# Editing a minibinder against a putative mitochondrial ribosomal protein

The target is the putative mitochondrial ribosomal protein s6-2 from Eimeriorina.

Target sequence: MVFYETFVLFSKRVQRADIRQLLKQQEALITKHHGSMLAVRDLGWRKTAFRVIKPRQGIFWFGRLFYFSFGANPAAITEMSQSLQSTNGVLRHATVRMKKRHNLMTYNHYIHARD

Starting binder: SEERFAMFLDIIEILLDSKNPSRAMLEFMRDELEEGERIAKEMPISEERRAEFMARVNEYKERVKELLEPLDQ

Predicted starting complex, target first:
Amino acid sequence: MVFYETFVLFSKRVQRADIRQLLKQQEALITKHHGSMLAVRDLGWRKTAFRVIKPRQGIFWFGRLFYFSFGANPAAITEMSQSLQSTNGVLRHATVRMKKRHNLMTYNHYIHARD
Amino acid sequence: SEERFAMFLDIIEILLDSKNPSRAMLEFMRDELEEGERIAKEMPISEERRAEFMARVNEYKERVKELLEPLDQ
Repeated sequence: MVFYETFVLFSKRVQRADIRQLLKQQEALITKHHGSMLAVRDLGWRKTAFRVIKPRQGIFWFGRLFYFSFGANPAAITEMSQSLQSTNGVLRHATVRMKKRHNLMTYNHYIHARD
Repeated sequence: SEERFAMFLDIIEILLDSKNPSRAMLEFMRDELEEGERIAKEMPISEERRAEFMARVNEYKERVKELLEPLDQ
């Protein structure tokens, strides 16, 4: 089992029900690949200085940022990425491999430091 | 904000409905729900809305406790 972190940036038009559905789909894919979601954080509205993959105007990058960590077989990453790529309202997503499992446990305590 | 707290509760529900929650995930949810209880009691919201949030918090705390009980014994 390999540990990962995923960040998802949602457009302002995405509603709570849509975010809930996406999280449920991602959790189901993790479970399909014999994994477990470990933590989920609503990081709130963020202005990013980075280019968003799809916007051609380049005016202003702003969205609702979500984070989740999980363990799964590496095969899960392709399927999860395809699902995120095909979801309307997802402006950007990125998944990175975590190096150590104990960093996940320490990371869980940061949730209490958020609003 | 009221909307972010609702999202927090939705997240906990999703995690509780997962097939095989790990001990680490259950302990994460327990700690989050304790903080969530404190936040819900202090939020500037109507008493009706607070009661709705507190009912969900208490339900989820009980479900986490039930799932942790066999792991602690």

Every structure and outcome here reflects how a prediction model sees the interface, and none comes from a laboratory measurement.

## 1. Mutant A24P+Y60L

What do proline in binder helix 2 and leucine in helix 3 do?

Result: The pair is predicted to impair binding severely, so the start remains the working design. Neither original residue has a steady target contact, and the mutant cannot be placed reliably, so contacts do not explain the loss.

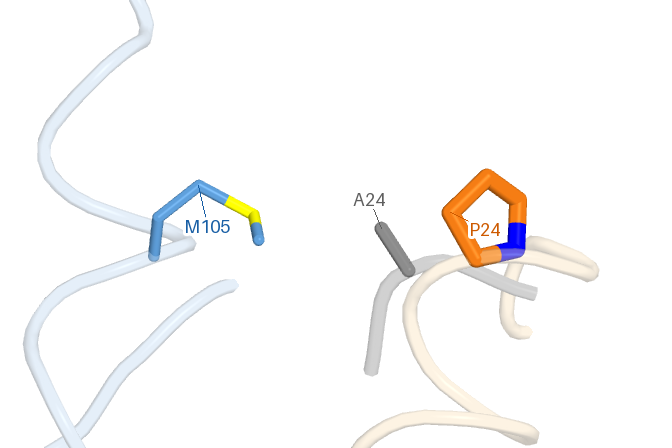
A24P near target M105, with the old side chain gray, the new one orange and target residues blue. In every panel, a dashed line is a polar contact in that particular model; the text counts only contacts that most of the models share.

## 2. Mutant I14R+E32Y

How does the binder fare with arginine in helix 1 and tyrosine in helix 2?

Result: It scores far below the working design, with no dependable pose. Binder I14 originally rests against target R20, L23 and K24, and binder E32 against target I111. Arginine may be too large and too positive for the first patch, though either edit could be responsible.

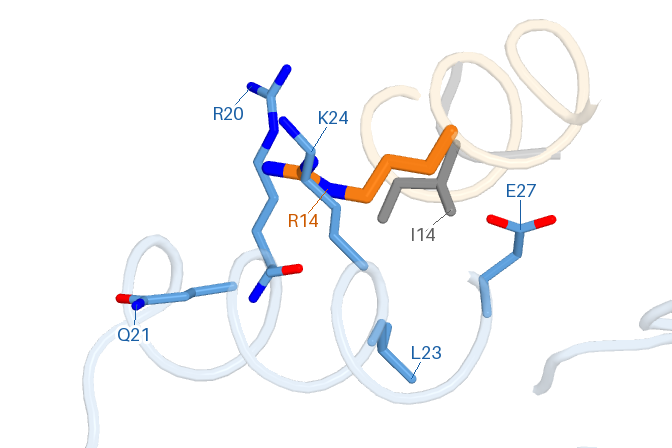
I14R overlaid on the earlier pose, beside target R20, L23 and K24.

## 3. Mutant I11F+D31N

What if helix 1 gains an aromatic ring and helix 2 loses a charge?

Result: These edits are expected to hurt badly. Binder I11 normally meets target V40, while binder D31 has no steady partner. The mutant's placement is uncertain, but phenylalanine may overfill a site suited to a smaller hydrophobic group.

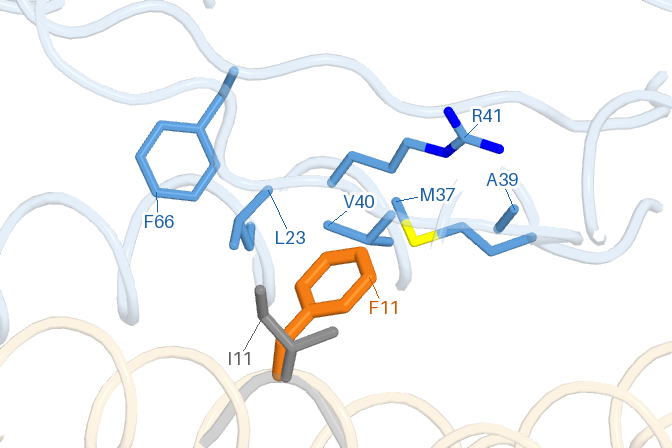
I11F overlaid on the earlier pose, near target L23, V40 and F66.

## 4. Mutant I14W+F28H

How do tryptophan in helix 1 and histidine in helix 2 compare?

Result: The calculation strongly disfavors them and finds no convincing pose. Tryptophan may crowd target R20, L23 and K24, where binder I14 fits. Histidine also makes the ring facing target A39 more polar, and the two effects cannot be separated.

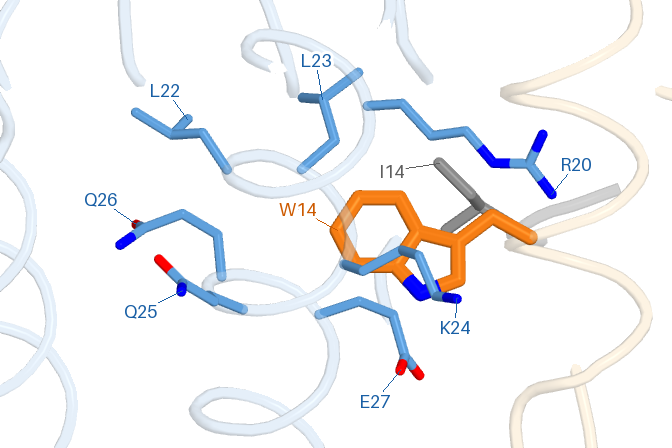
I14W overlaid on the earlier pose, among target R20, L23, K24 and E27.

## 5. Mutant E13F+S18E

What follows when a glutamate leaves helix 1 and another appears in the next loop?

Result: This is a much poorer predicted binder, without a reliable pose. Phenylalanine cannot keep binder E13's salt bridge to target R20. Binder S18 lies against target E27, so glutamate there may add repulsion.

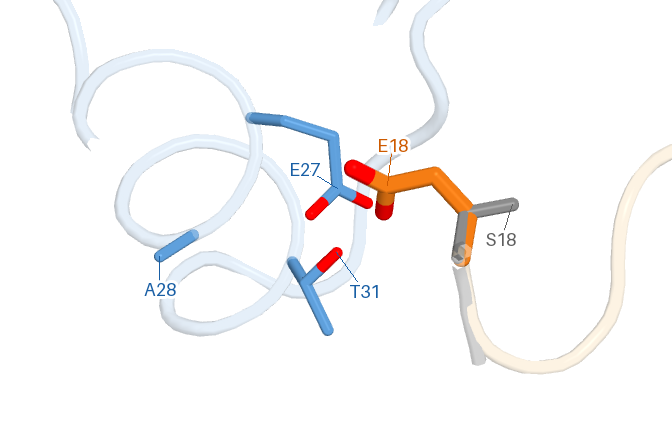
S18E overlaid on the earlier pose, near target E27, A28 and T31.

## 6. Mutant K19E+A24V

What comes of reversing a loop charge and adding valine to helix 2?

Result: Predicted binding falls sharply. Binder K19 originally touches target T31, whereas binder A24 has no lasting contact. A disturbed loop contact is plausible, but there is no trustworthy pose to confirm it.

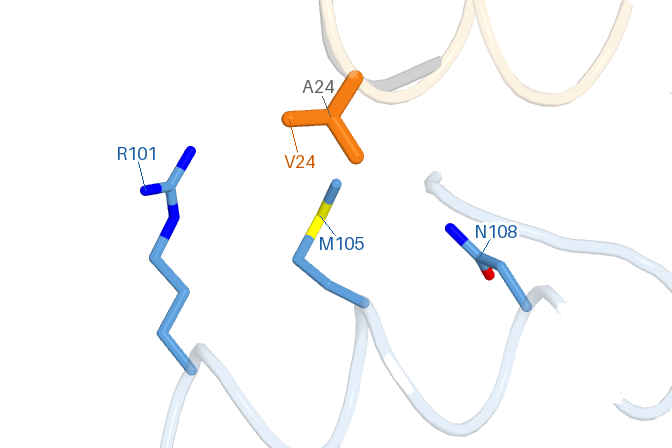
A24V overlaid on the earlier pose, near target R101, M105 and N108.

## 7. Mutant D10G+E13L

What happens when two acids in helix 1 become neutral?

Result: The mutant scores far below the working design and has no clear placement. Binder D10 and E13 form salt bridges with target R16 and R20, respectively, which neither replacement can make. Glycine's flexibility may also loosen the helix.

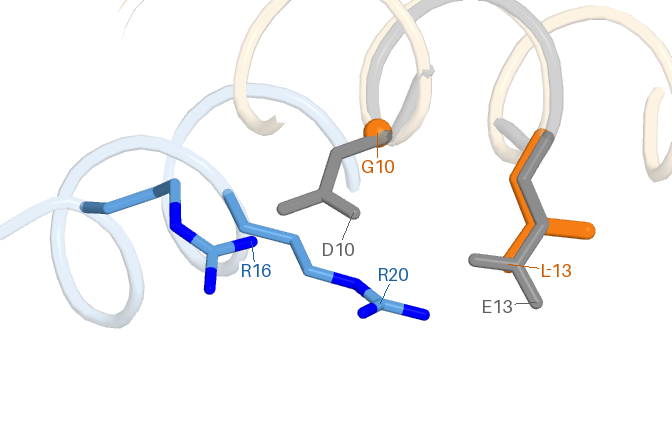
D10G+E13L overlaid on the earlier pose, facing target R16 and R20.

## 8. Mutant L15N+K19W

How does asparagine in helix 1 combine with tryptophan in the loop?

Result: Together they are predicted to impair binding greatly, leaving the pose unresolved. Binder L15 covers hydrophobic target M37 and V40, probably a poor setting for polar asparagine. Tryptophan also puts a bulky ring where binder K19 meets target T31.

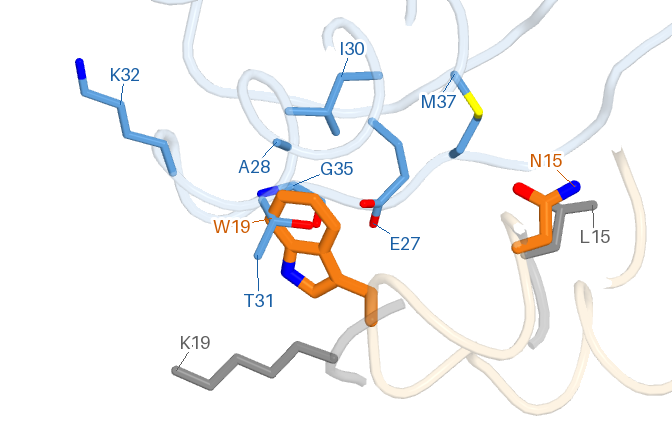
L15N+K19W overlaid on the earlier pose, near target E27, T31 and M37.

## 9. Mutant K19G+E42T

What is the effect of glycine in the loop and threonine in helix 2?

Result: The pair is heavily disfavored by the calculation, with no secure pose. Glycine removes the side chain beside target T31 and may make the loop too mobile. Binder E42 has no steady target contact to lose.

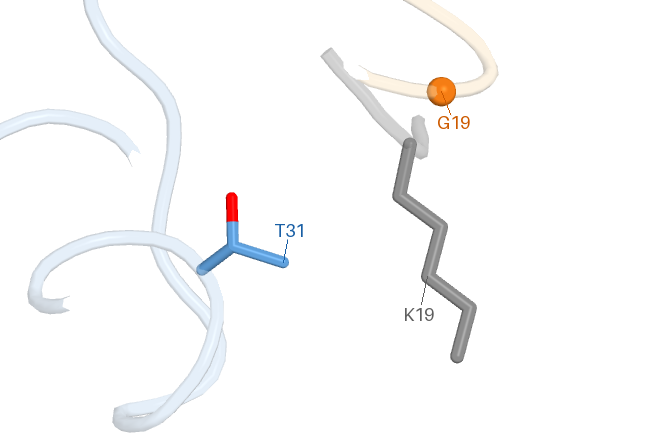
K19G beside target T31.

## 10. Mutant I11Y+S22Y

What do tyrosines in helix 1 and the loop bring?

Result: They are expected to hurt considerably, and the binder's position becomes uncertain. Binder I11 sits against target V40, while binder S22 only grazes target S36 and L38. As with I11F, a ring at position 11 may be too bulky, though neither mutant isolates it.

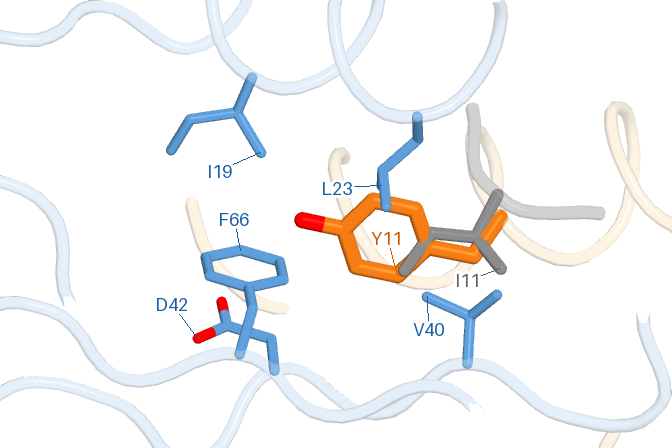
I11Y near target L23, V40 and F66.

## 11. Mutant I11V+F28M

How do smaller hydrophobic residues in helices 1 and 2 perform?

Result: Predicted binding is about unchanged, and the start stays the working design. Binder V11 keeps the contact with target V40, while position 28 trades target A39 for Y107. Binder I14 loses touch with target R20, and binder R49 nears the similarly charged target R16. Staying hydrophobic without adding bulk may explain the tolerance.

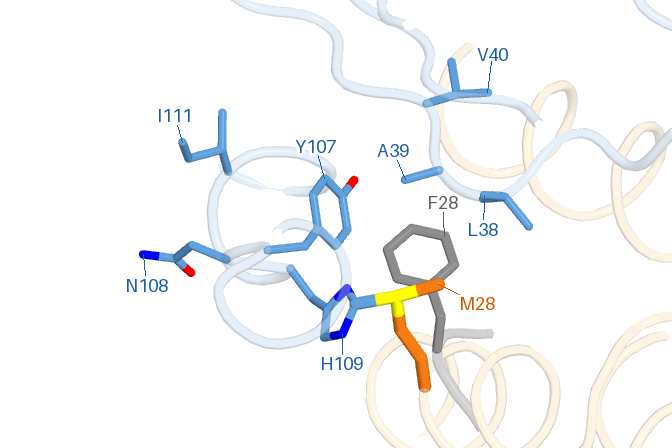
F28M near target A39, V40 and Y107.

## 12. Mutant D10E+E32Y

What if a helix 1 acid lengthens and a helix 2 acid becomes aromatic?

Result: The mutant is a far poorer predicted binder and lacks a dependable pose. Glutamate keeps binder D10's charge but may misalign its salt bridge to target R16. Alternatively, the fault may lie with E32Y, beside target I111, which mutant 2 also carries.

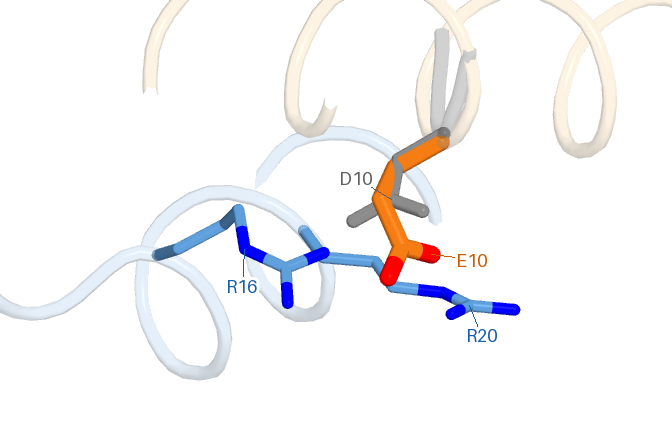
D10E overlaid on the earlier pose, facing target R16 and R20.

## 13. Mutant E3Q+E35R

How does the binder respond to glutamine in helix 1 and arginine in helix 2?

Result: It scores far below the working design, with its placement in doubt. Neutral glutamine gives up binder E3's salt bridge to target R64, and arginine replaces the binder residue touching target H112. Either change could matter.

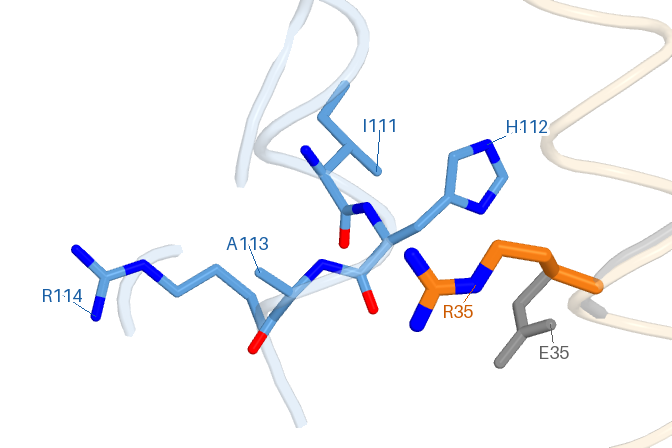
E35R overlaid on the earlier pose, near target I111, H112 and R114.

## 14. Mutant A24P+E35K

What do proline and lysine do together in helix 2?

Result: They are predicted to improve binding greatly, and this mutant becomes the working design. Binder P24 brushes target L38, where alanine had no steady contact, and binder K35 only skims target H112, which glutamate rested against. Such light contacts do not explain the gain. A24P also appears in the disfavored mutant 1, so the accompanying edit matters.

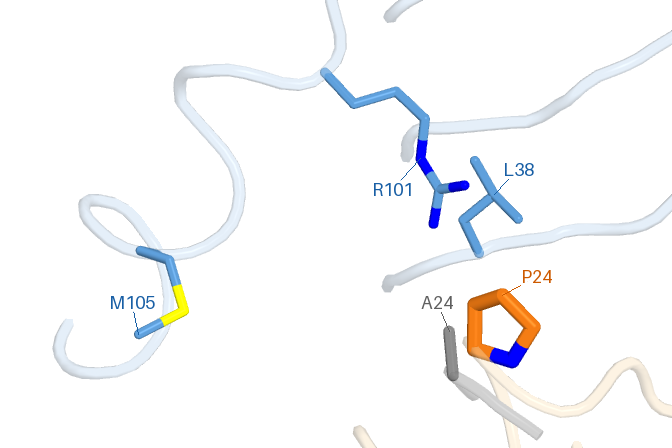
A24P near target L38, R101 and M105.

## 15. Mutant E27G+E69A

What follows from removing glutamates in binder helices 2 and 3?

Result: The calculation favors the pair, and both edits carry forward. Neither position contacts the target steadily, before or after. Elsewhere, binder M7 reaches target R20, binder S18 hydrogen-bonds to target E27, and binder N20 to the backbone of target G35. The benefit therefore seems indirect.

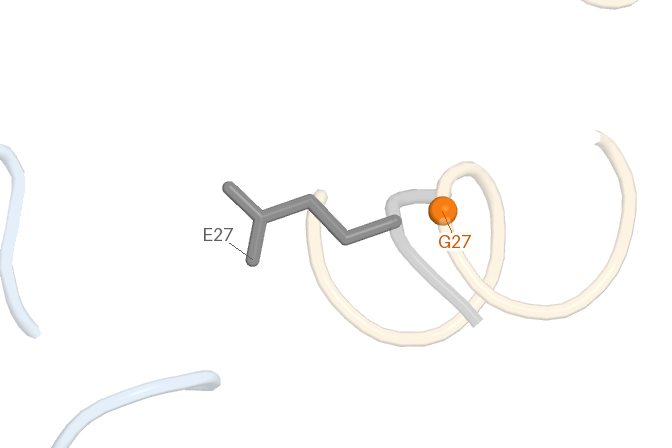
E27G on the binder, with no target residue close enough to draw.

## 16. Mutant F28E+E32S

How does helix 2 fare with glutamate at 28 and serine at 32?

Result: The edits are expected to hurt and are not kept. In the working design, binder F28 lies on target A39 and V40, and binder E32 forms a salt bridge with target R41. Their replacements merely graze target M105 and I111, respectively. The pose shifts and the contacts gained in mutant 15 vanish, losses that apparently outweigh new packing against target T31 and L38.

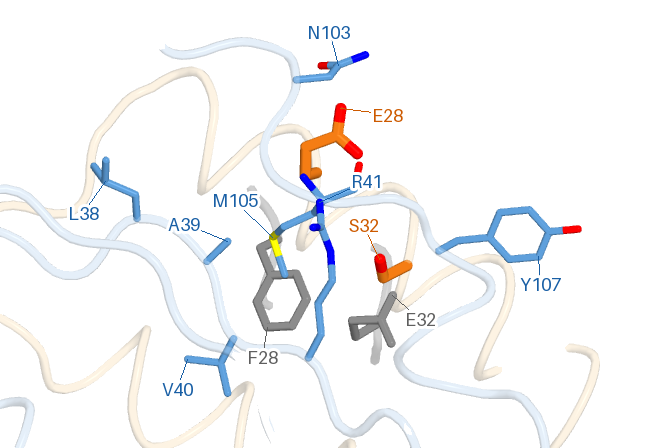
F28E+E32S near target A39, V40, R41 and M105.

## 17. Mutant S22V+G27E

What happens with valine in the loop and glutamate restored to helix 2?

Result: This mutant scores above the working design and replaces it. Binder V22 packs against target S36, whose hydrogen bond to binder S22 gives way to one with binder N20. Binder M25 gains contact with target L38 as binder P24 loses it, and binder D10 loses a salt bridge to target R20. Binder position 27 still has no steady contact, but glutamate may stabilize the helix better than glycine, so either edit could help.

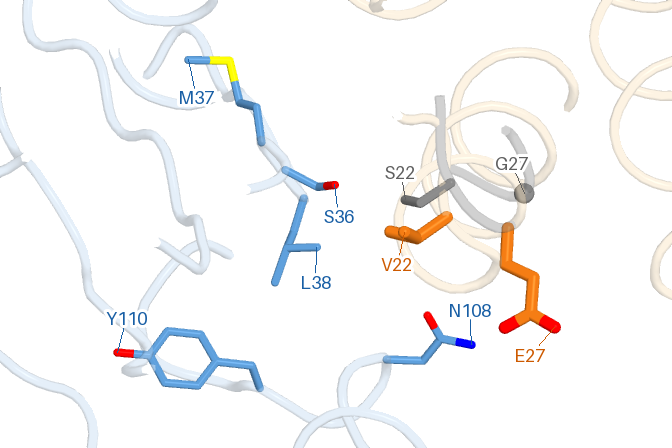
S22V+G27E with target S36, M37 and L38.

## 18. Mutant D10S+K19S

What do serines in helix 1 and the loop change?

Result: They are predicted to impair binding severely, give no reliable pose and are not kept. Serine cannot reproduce binder D10's salt bridge to target R16, and may be too short to replace binder K19 against target T31.

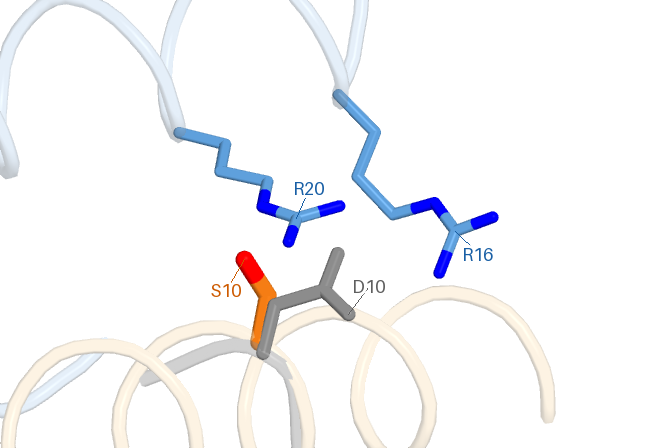
D10S overlaid on the earlier pose, facing target R16 and R20.

## The final design

Mutant 17 is the best overall and a far better predicted binder than the start, from which it differs by S22V+A24P+E35K+E69A.

Final binder: SEERFAMFLDIIEILLDSKNPVRPMLEFMRDELEKGERIAKEMPISEERRAEFMARVNEYKERVKELLAPLDQ

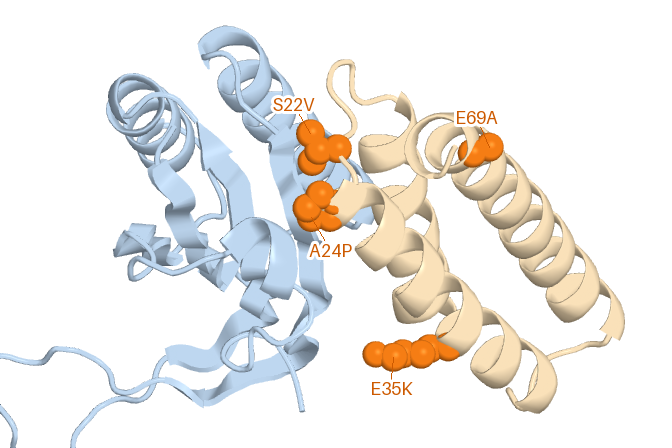
The final complex, with the target pale blue, the binder pale orange and side chains that differ from the start as orange spheres.

## What this target wants

The predictions favor acids facing the target's arginines: binder E3, D10, E13 and E32 pair with target R64, R16, R20 and R41, respectively. Binder R4 supplies the opposite charge for target D42.

They also favor hydrophobic side chains at binder M7, I11, I14, L15, M25 and F28, covering target I19, L23, F66 and the strand from M37 to V40. In the binder's loop, the favored design keeps K19 against target T31, hydrogen bonds from S18 and N20, and a compact V22 against target S36.

Because edits come in pairs, lessons about single positions remain inferences. The predictions argue against removing helix 1's interface acids, adding bulk at binder positions 11 or 14, putting polar residues at 15 or 28, and replacing binder K19 or E32.